# Fitting an Antibody to a DUF2218 Protein

How do you grip a surface where charged side chains lie among prolines, threonines and valine? Water already solvates the charges well, so a binder must repay whatever hydration it strips away, while also fitting the less polar patches. That is our problem with the DUF2218 domain-containing protein from Catenulispora.

Here is the target: MPTAEGHVPTDRASRYLQQLCSHASRMRHVGIGIGHAAHRGPSVEATSDSTGRITRGSARCDLTASPTALVLHVTADDEEQLRALQEAVTRTLERAGRRDGLKVVWE

And here is our starting antibody Fv: VH: QVQLVESGAEVKKPGSSVKVSCKASGGSFKYAGYSWVRQAPGRGLEWMGRFYPLPGTANYAQNFPGRVTITADKSTSTVYMELRSLTSDDTAVYYCARPGDSIDTVVWGQGTMVTVSS VL: AIRMTQSPSTLSASVGDRVTITCRASQTVDDYLAWYQQKPGKAPKLLIYDASNLASGVPSRFSGSGSGTEFTLTISSLQPDDFATYYCQQSDDGLRPTFGQGTRLEIK

Structure prediction before any mutation:
């Protein structure tokens, strides 16, 4: 299975993790109100104060907040799904983190 | 345990430059942001800038226009702050700082006294 | 840059007193505000982060409150170890955080 690891250097990783999980939850709620399309949106949950998971189809991104970075671990069934989730997570985090100039660095 | 050790005190003439080092140990070097904060004698704290070794970017306070450069050497786990065009107003203790191993801690260097006099 | 103004600049108090220090921002900083304690010859020490969260190892007599533009640091019963200078810092503009000018708390 293809995998990728990314890092978002920040001293506010936990805050961004919680914001990401909250924002995605609201988007799922809106999608649920549109019937069948609601079941195709990404699933986001905080699994603790410092961990979370985003799922979209077969693709999954595990998030871990450390004191110095938000760590991203993505797995998927194929490279197309892997890149799609990487791009979506990058776009979301860098937009949310404009205030801090956040950058996602993929290994 | 994260530790920051700064270079020794400096005496400089007006118009010159100073480069202070901050050697990090006990933690991941490349993911932490490294800030520089100075304090003139009897005065308050003044944020100067911050550098992230990954992706290698810095931001600077507006009140040092073009005078501050923060860089790093990953091979020695050392961050540098260079302040150019010194005046006597730049006489201060210069601190480096970064997040510690716990989410609610900040680790500081011991401070570097820079004295600018003619 | 976001200007942070503390009051008072100097505060004289006795052991056991309740003290309050205020910090005002020139624009909203939401709750992106920290409080630091500094003793002479020493580096600053983080006391409060995110306006109201007590840092590890900080005594519970310290507390922070406020949001937006107005913030307070309270010490409920002053101890000898608390005589120091206190600084607020905003990080709402995370690219250019700024400190308040400081409040020196001295023994009466």
């Amino acid at each position: 299975m293809p995998t990728a690891e990314g890092h978002v250097p920040t001293d506010r990783a936990s805050r961004y993790l919680q914001q990401l999980c909250s924002h995605a939850s609201r988007m799922r709620h809106v999608g649920i109100g549109i019937g069948h399309a609601a079941h195709r949106g990404p699933s986001v949950e905080a699994t603790s104060d410092s961990t979370g998971r985003i799922t979209r189809g077969s693709a999954r991104c595990d998030l871990t907040a450390s004191p110095t970075a938000l760590v991203l671990h993505v797995t998927a069934d194929d490279e197309e799904q892997l890149r799609a989730l990487q791009e979506a997570v990058t776009r979301t985090l860098e937009r949310a983190g404009r205030r801090d100039g956040l950058k996602v660095v993929w290994e | 345990q994260v530790q920051l050790v700064e270079s020794g005190a400096e005496v400089k003439k007006p118009g010159s430059s100073v480069k202070v080092s901050c050697k990090a140990s006990g933690g991941s070097f490349k993911y932490a942001g490294y800030s520089w904060v100075r304090q003139a004698p009897g005065r308050g704290l003044e944020w100067m800038g911050r550098f992230y070794p990954l992706p290698g970017t810095a931001n600077y306070a507006q009140n040092f226009p073009g005078r501050v450069t923060i860089t790093a050497d990953k091979s020695t786990s050392t961050v540098y702050m260079e302040l150019r065009s010194l005046t006597s107003d730049d006489t201060a203790v210069y601190y480096c700082a970064r997040p510690g191993d716990s989410i609610d801690t900040v680790v500081w260097g011991q401070g570097t006294m820079v004295t600018v006099s003619s | 840059a976001i200007r942070m103004t503390q009051s008072p600049s100097t505060l004289s108090a006795s052991v056991g007193d309740r003290v309050t220090i205020t910090c005002r921002a020139s624009q909203t900083v939401d709750d992106y505000l920290a409080w630091y304690q500094q003793k002479p010859g020493k580096a600053p020490k983080l006391l409060i982060y995110d306006a109201s969260n007590l840092a590890s190892g900080v005594p519970s007599r310290f507390s922070g409150s406020g949001s937006g533009t107005e913030f307070t640091l309270t010490i409920s019963s002053l101890q000898p170890d608390d005589f120091a200078t206190y600084y607020c810092q905003q990080s709402d503009d995370g690219l250019r955080p700024t400190f308040g000018q400081g409040t020196r708390l001295e023994i009466k």

Numbering runs sequentially along each chain. Antibody residues carry the label VH or VL, and unlabelled residues belong to the target. Every structure and binding effect we discuss is a computed prediction; none was measured in a laboratory.

At the outset, VL faces the target's Arg12, Arg15 and Arg99, while VH rests against His7, Pro9, Thr10, Thr68 and Val105. Each trial modifies the best design so far and is judged against it.

## 1. VH position 54

Valine in place of VH Leu54 is predicted to boost binding. Both side chains reach from CDR-H2 to the target's Val105. The shorter, branched valine may fit more comfortably, though the contacts alone don't explain the gain. We carry it forward.

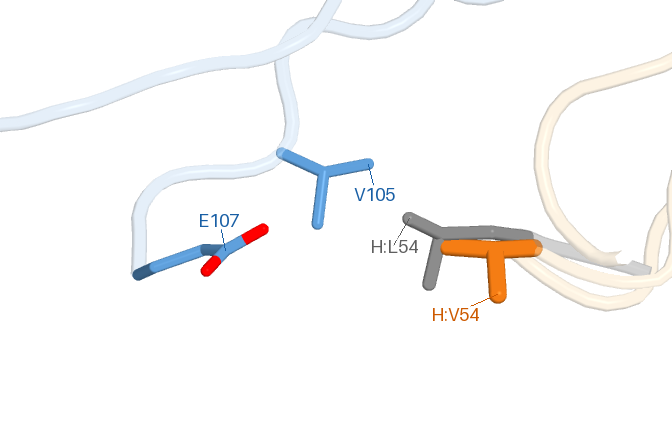
Valine (orange) in place of VH Leu54 (gray), with the target's Val105 and Glu107 in blue. Dashes in these pictures mark polar contacts in a single prediction; the description keeps to bonds found in a majority of the models.

## 2. VL position 94

Alanine in place of VL Gly94 is predicted to be neutral. This CDR-L3 position trades a backbone-to-backbone hydrogen bond with Arg99 for packing against Arg12 and Asp100. Nearby, a hydrogen bond to Arg12 is lost at VL Ser91 and gained at VL Asp92. Gains and losses may cancel, and glycine stays.

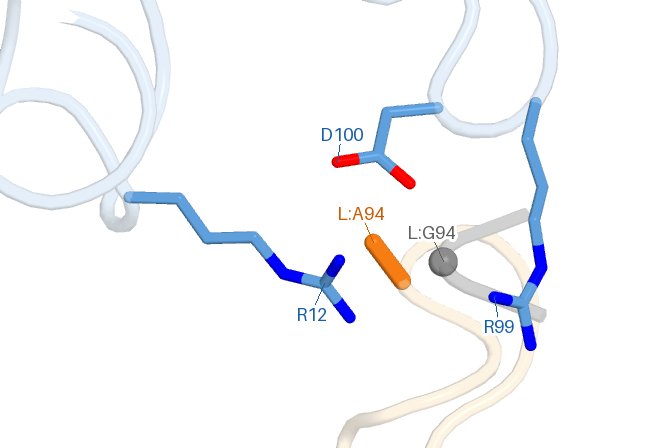
Alanine in place of VL Gly94, with the target's Arg12, Arg99 and Asp100.

## 3. VL position 92

Glycine in place of VL Asp92 is predicted to boost binding greatly. The aspartate's salt bridge to Arg99 gives way to a backbone hydrogen bond with the same residue. Why might that help? VL Asp30 already pairs with this arginine, so another carboxylate may scarcely repay its desolvation, while glycine may let CDR-L3 settle more easily. We keep it.

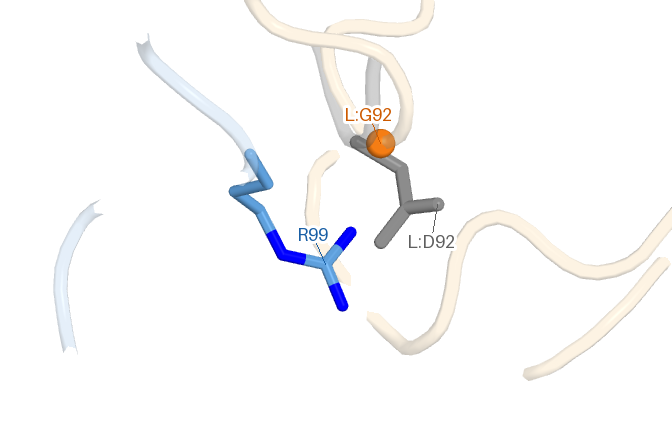
Glycine in place of VL Asp92, with the target's Arg99.

## 4. VH position 52

Leucine in place of VH Tyr52 is predicted to be strongly deleterious. The tyrosine in CDR-H2 lies against Pro9 and Thr10, whereas leucine only grazes Pro9. Aromatic faces pair well with proline rings, and that is probably what we lose. Tyrosine stays.

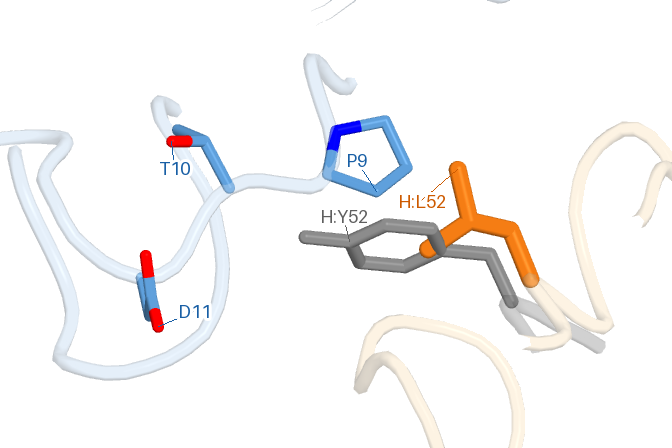
Leucine in place of VH Tyr52, with the target's Pro9, Thr10 and Asp11.

## 5. VL position 91

With alanine in place of VL Ser91, predicted binding is about unchanged. This CDR-L3 serine hydrogen-bonds to Arg12 through both side chain and backbone, and alanine preserves the backbone bond. The hydroxyl therefore seems dispensable, but with nothing gained, we retain serine.

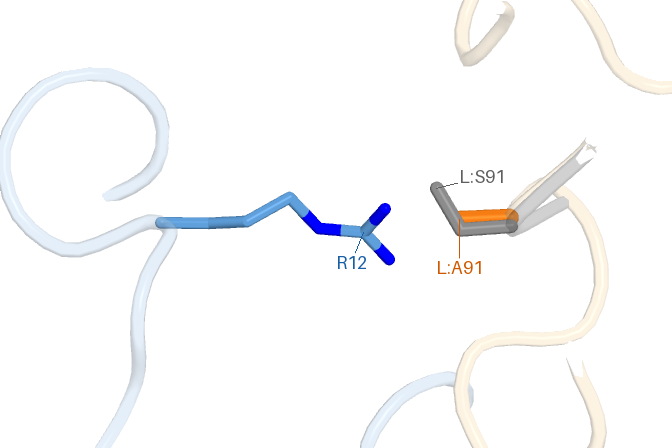
Alanine in place of VL Ser91, with the target's Arg12.

## 6. VH position 98

Histidine in place of VH Arg98 is inferior by the score. Either residue merely brushes Thr68, so the interface offers no clear explanation. Perhaps arginine supports the base of CDR-H3. It remains.

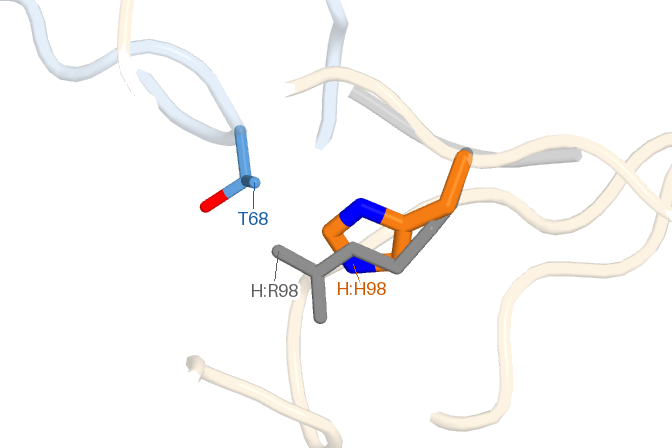
Histidine in place of VH Arg98, with the target's Thr68.

## 7. VH position 31

Threonine in place of VH Tyr31 is predicted to diminish binding sharply. The tyrosine in CDR-H1 leans on His7, a contact that a short side chain would plausibly struggle to replace. The variant cannot be positioned reliably, however, so its contacts are unknown. We keep tyrosine.

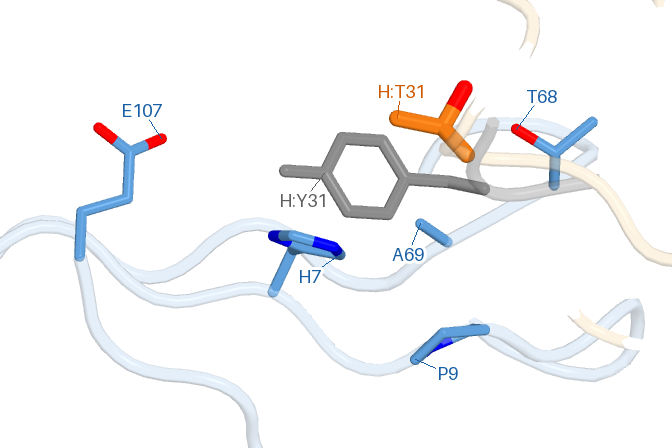
Threonine in place of VH Tyr31, with target residues including His7, Pro9 and Glu107.

## 8. VL position 95

Lysine in place of VL Leu95 is predicted to be deleterious. Leucine sits in CDR-L3 against Asp100, so you might expect a positive charge to help. Yet lysine touches Arg99 and Asp100 without forming a salt bridge, and may pay for bringing its charge near the arginine. Leucine stays.

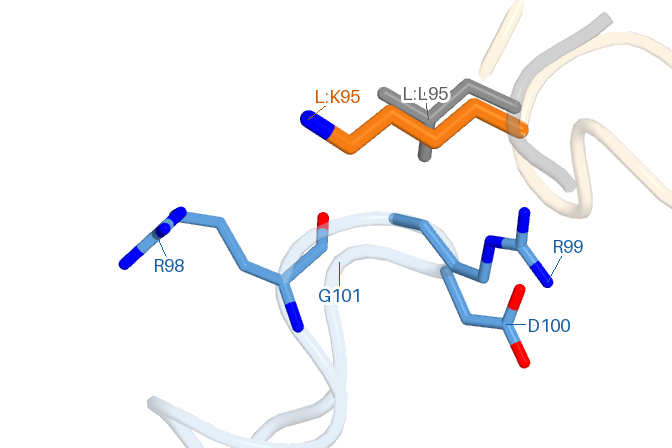
Lysine in place of VL Leu95, with the target's Arg98, Arg99, Asp100 and Gly101.

## 9. VL position 95

Phenylalanine in place of VL Leu95 is far inferior by the score. The ring extends leucine's contact with Asp100 to Arg99 and Gly101. Notice that lysine also broadens the contact without benefit, which suggests that this spot suits a more compact side chain. Again we keep leucine.

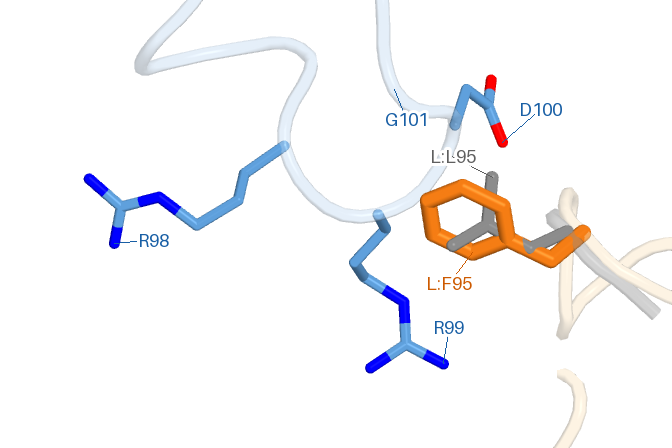
Phenylalanine in place of VL Leu95, with the target's Arg98, Arg99, Asp100 and Gly101.

## 10. VH position 100

Asparagine in place of VH Gly100 is predicted to diminish binding greatly. Glycine skims Pro67, and asparagine adds only a faint touch on Thr68. Meanwhile, VL Gly92 loses its backbone hydrogen bond to Arg99. A side chain here may reshape CDR-H3 and disturb the neighbouring chain, so glycine remains.

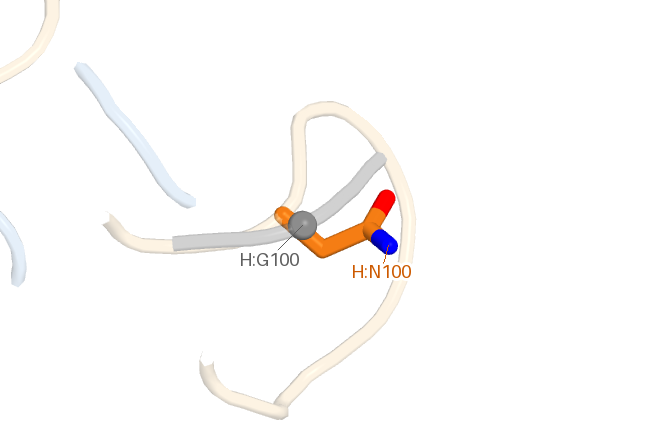
Asparagine in place of VH Gly100, with no target residue near enough to appear.

## 11. VH positions 55 and 100

Leucine in place of VH Pro55, together with glutamate in place of VH Gly100, is predicted to be strongly deleterious. In CDR-H2, leucine keeps proline's contact with Lys103 but exchanges Val105 for Pro9. Glutamate hardly reaches Pro67 and Thr68. VH gains some packing elsewhere, while VL Tyr32 lets go of Gln19 and Arg99. Losing glycine may again be costly, but we cannot separate the substitutions, and neither is kept.

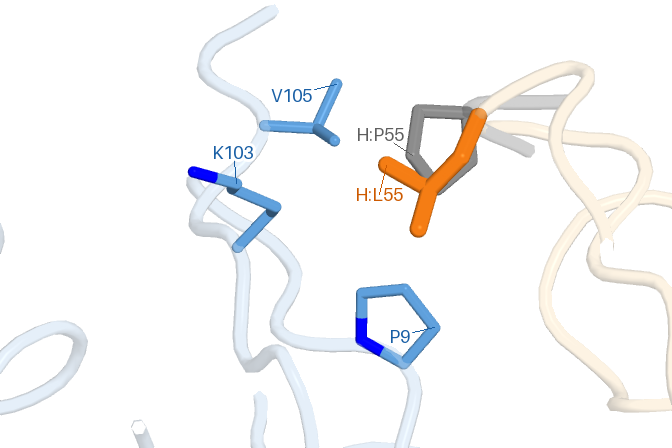
Leucine in place of VH Pro55, with the target's Pro9, Lys103 and Val105.

## 12. VL positions 32 and 94

Histidine in place of VL Tyr32 and valine in place of VL Gly94 give a design far inferior by the score. The CDR-L1 tyrosine spans Arg12, Arg15 and Arg99 and hydrogen-bonds to Gln19; histidine engages only Arg12. Valine, like alanine earlier, swaps the backbone bond to Arg99 for contact with Arg12 and Asp100. Arg99 also loses its links to VL Asp30 and VL Gly92. That broad release probably matters, though we cannot assign it to one substitution. We drop both.

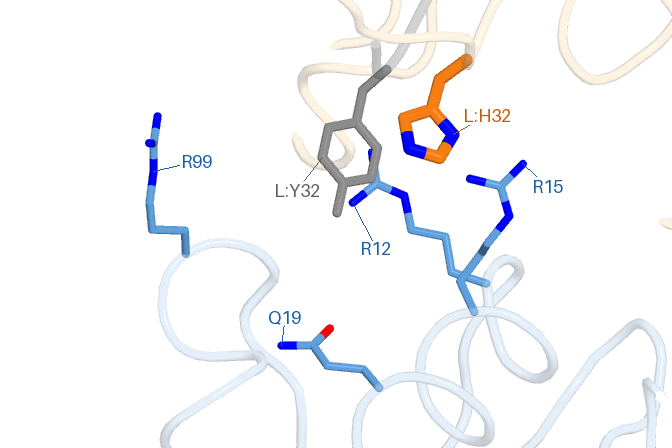
Histidine in place of VL Tyr32, with the target's Arg12, Arg15, Gln19 and Arg99.

## 13. VL positions 94 and 95

Aspartate in place of VL Gly94, with phenylalanine in place of VL Leu95, is predicted to diminish binding severely. The original pair holds Arg99's backbone and touches Asp100; the variant has no trustworthy binding geometry. Phenylalanine already fares badly alone, so aspartate's share is uncertain, although repulsion from Asp100 is conceivable. Neither goes forward.

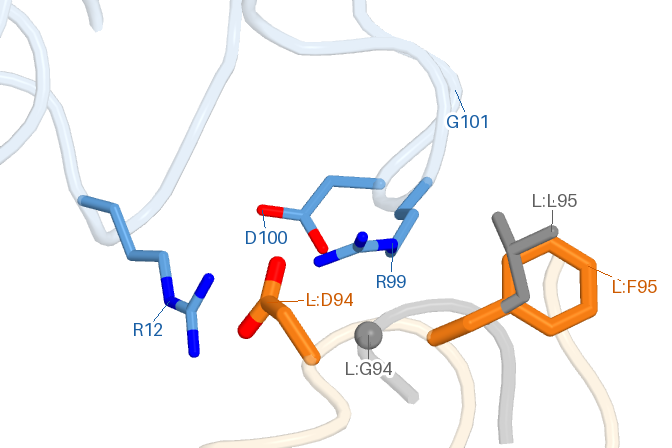
Aspartate and phenylalanine in place of VL Gly94 and VL Leu95, with the target's Arg12, Arg99, Asp100 and Gly101.

## 14. VH positions 52 and 54

Aspartate in place of VH Tyr52, with phenylalanine in place of VH Val54, is predicted to be highly deleterious. The existing residues cover Pro9, Thr10 and Val105, but the new complex is too uncertain to read. Losing tyrosine's ring could suffice, as trial 4 suggests, and phenylalanine might add crowding. We discard both.

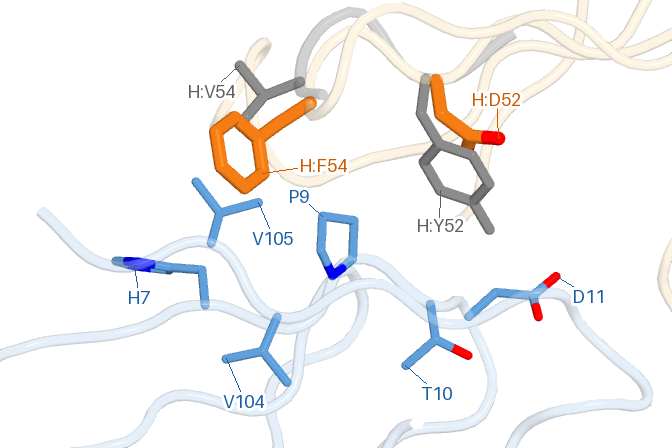
Aspartate and phenylalanine in place of VH Tyr52 and VH Val54, overlaid on the earlier design's pose, with target residues including Pro9, Thr10 and Val105.

## 15. VL position 50

Tryptophan in place of VL Asp50 is far inferior by the score. The CDR-L2 aspartate forms a salt bridge with Arg15. Tryptophan still touches that arginine but cannot balance its charge. The antibody shifts, and VL Tyr32 loses contact with Arg15, Gln19 and Arg99. Lost charge and added bulk may both contribute. Aspartate stays.

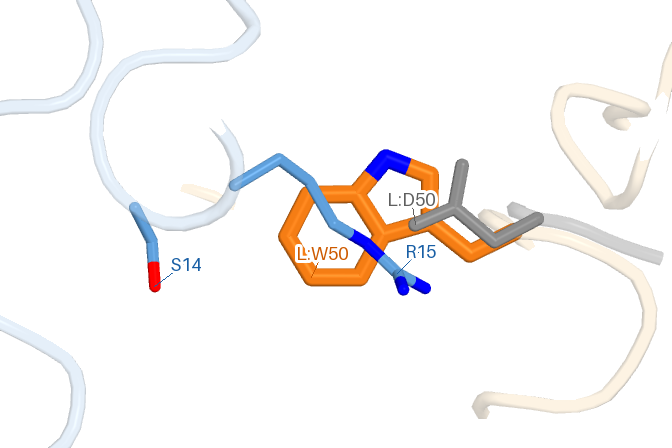
Tryptophan in place of VL Asp50, with the target's Ser14 and Arg15.

## 16. VH positions 102 and 103

Lysine in place of VH Ser102, with leucine in place of VH Ile103, is predicted to be beneficial. Both original CDR-H3 residues only graze Pro67, as does the lysine. Leucine, however, settles against Ala65, Ser66 and Pro67. Its different branching may suit that surface, but neither substitution is tested alone, so the credit belongs to the pair. We keep both.

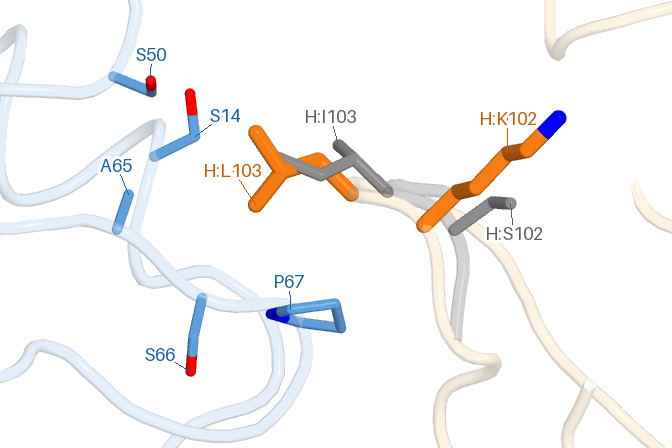
Lysine and leucine in place of VH Ser102 and VH Ile103, with target residues including Ala65, Ser66 and Pro67.

## What this target wants

The best design overall combines VH Val54, VH Lys102, VH Leu103 and VL Gly92, and is predicted to bind far better than the start.

Here is its sequence: VH: QVQLVESGAEVKKPGSSVKVSCKASGGSFKYAGYSWVRQAPGRGLEWMGRFYPVPGTANYAQNFPGRVTITADKSTSTVYMELRSLTSDDTAVYYCARPGDKLDTVVWGQGTMVTVSS VL: AIRMTQSPSTLSASVGDRVTITCRASQTVDDYLAWYQQKPGKAPKLLIYDASNLASGVPSRFSGSGSGTEFTLTISSLQPDDFATYYCQQSGDGLRPTFGQGTRLEIK

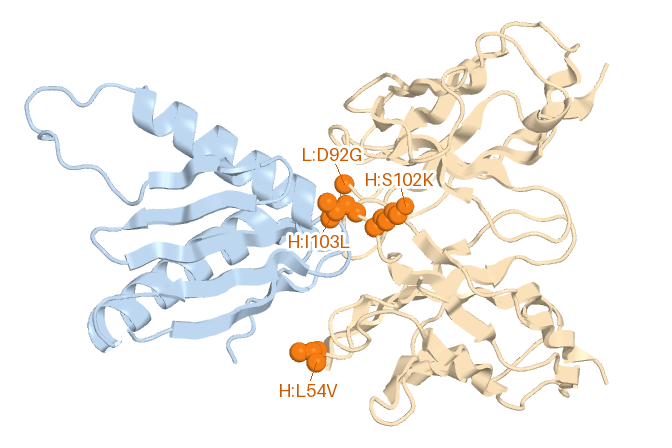
The final complex, with the target pale blue, the antibody pale orange and the substituted side chains as orange spheres.

So what do the predictions favor? On VL, they favor carefully placed carboxylates: VL Asp30 for Arg99, and VL Asp31 and VL Asp50 for Arg15, with the ring of VL Tyr32 among the arginines. CDR-L3 contributes backbone hydrogen bonds, preferring glycine to aspartate at VL position 92, and leucine to lysine or phenylalanine at VL position 95. Alanine is tolerated at VL position 91 or 94.

On VH, they favor a close fit: aromatic VH Tyr31 on His7, aromatic VH Tyr52 on Pro9 and Thr10, compact VH Val54 on Val105, and VH Leu103, accompanied by VH Lys102, along Ala65 to Pro67.

They advise against shrinking those VH tyrosines, putting histidine in place of VH Arg98, enlarging VH Gly100, or trading VL Asp50 for a bulky aromatic. On this target, an extra contact or salt bridge seems worthwhile only when the surrounding loops can accommodate it.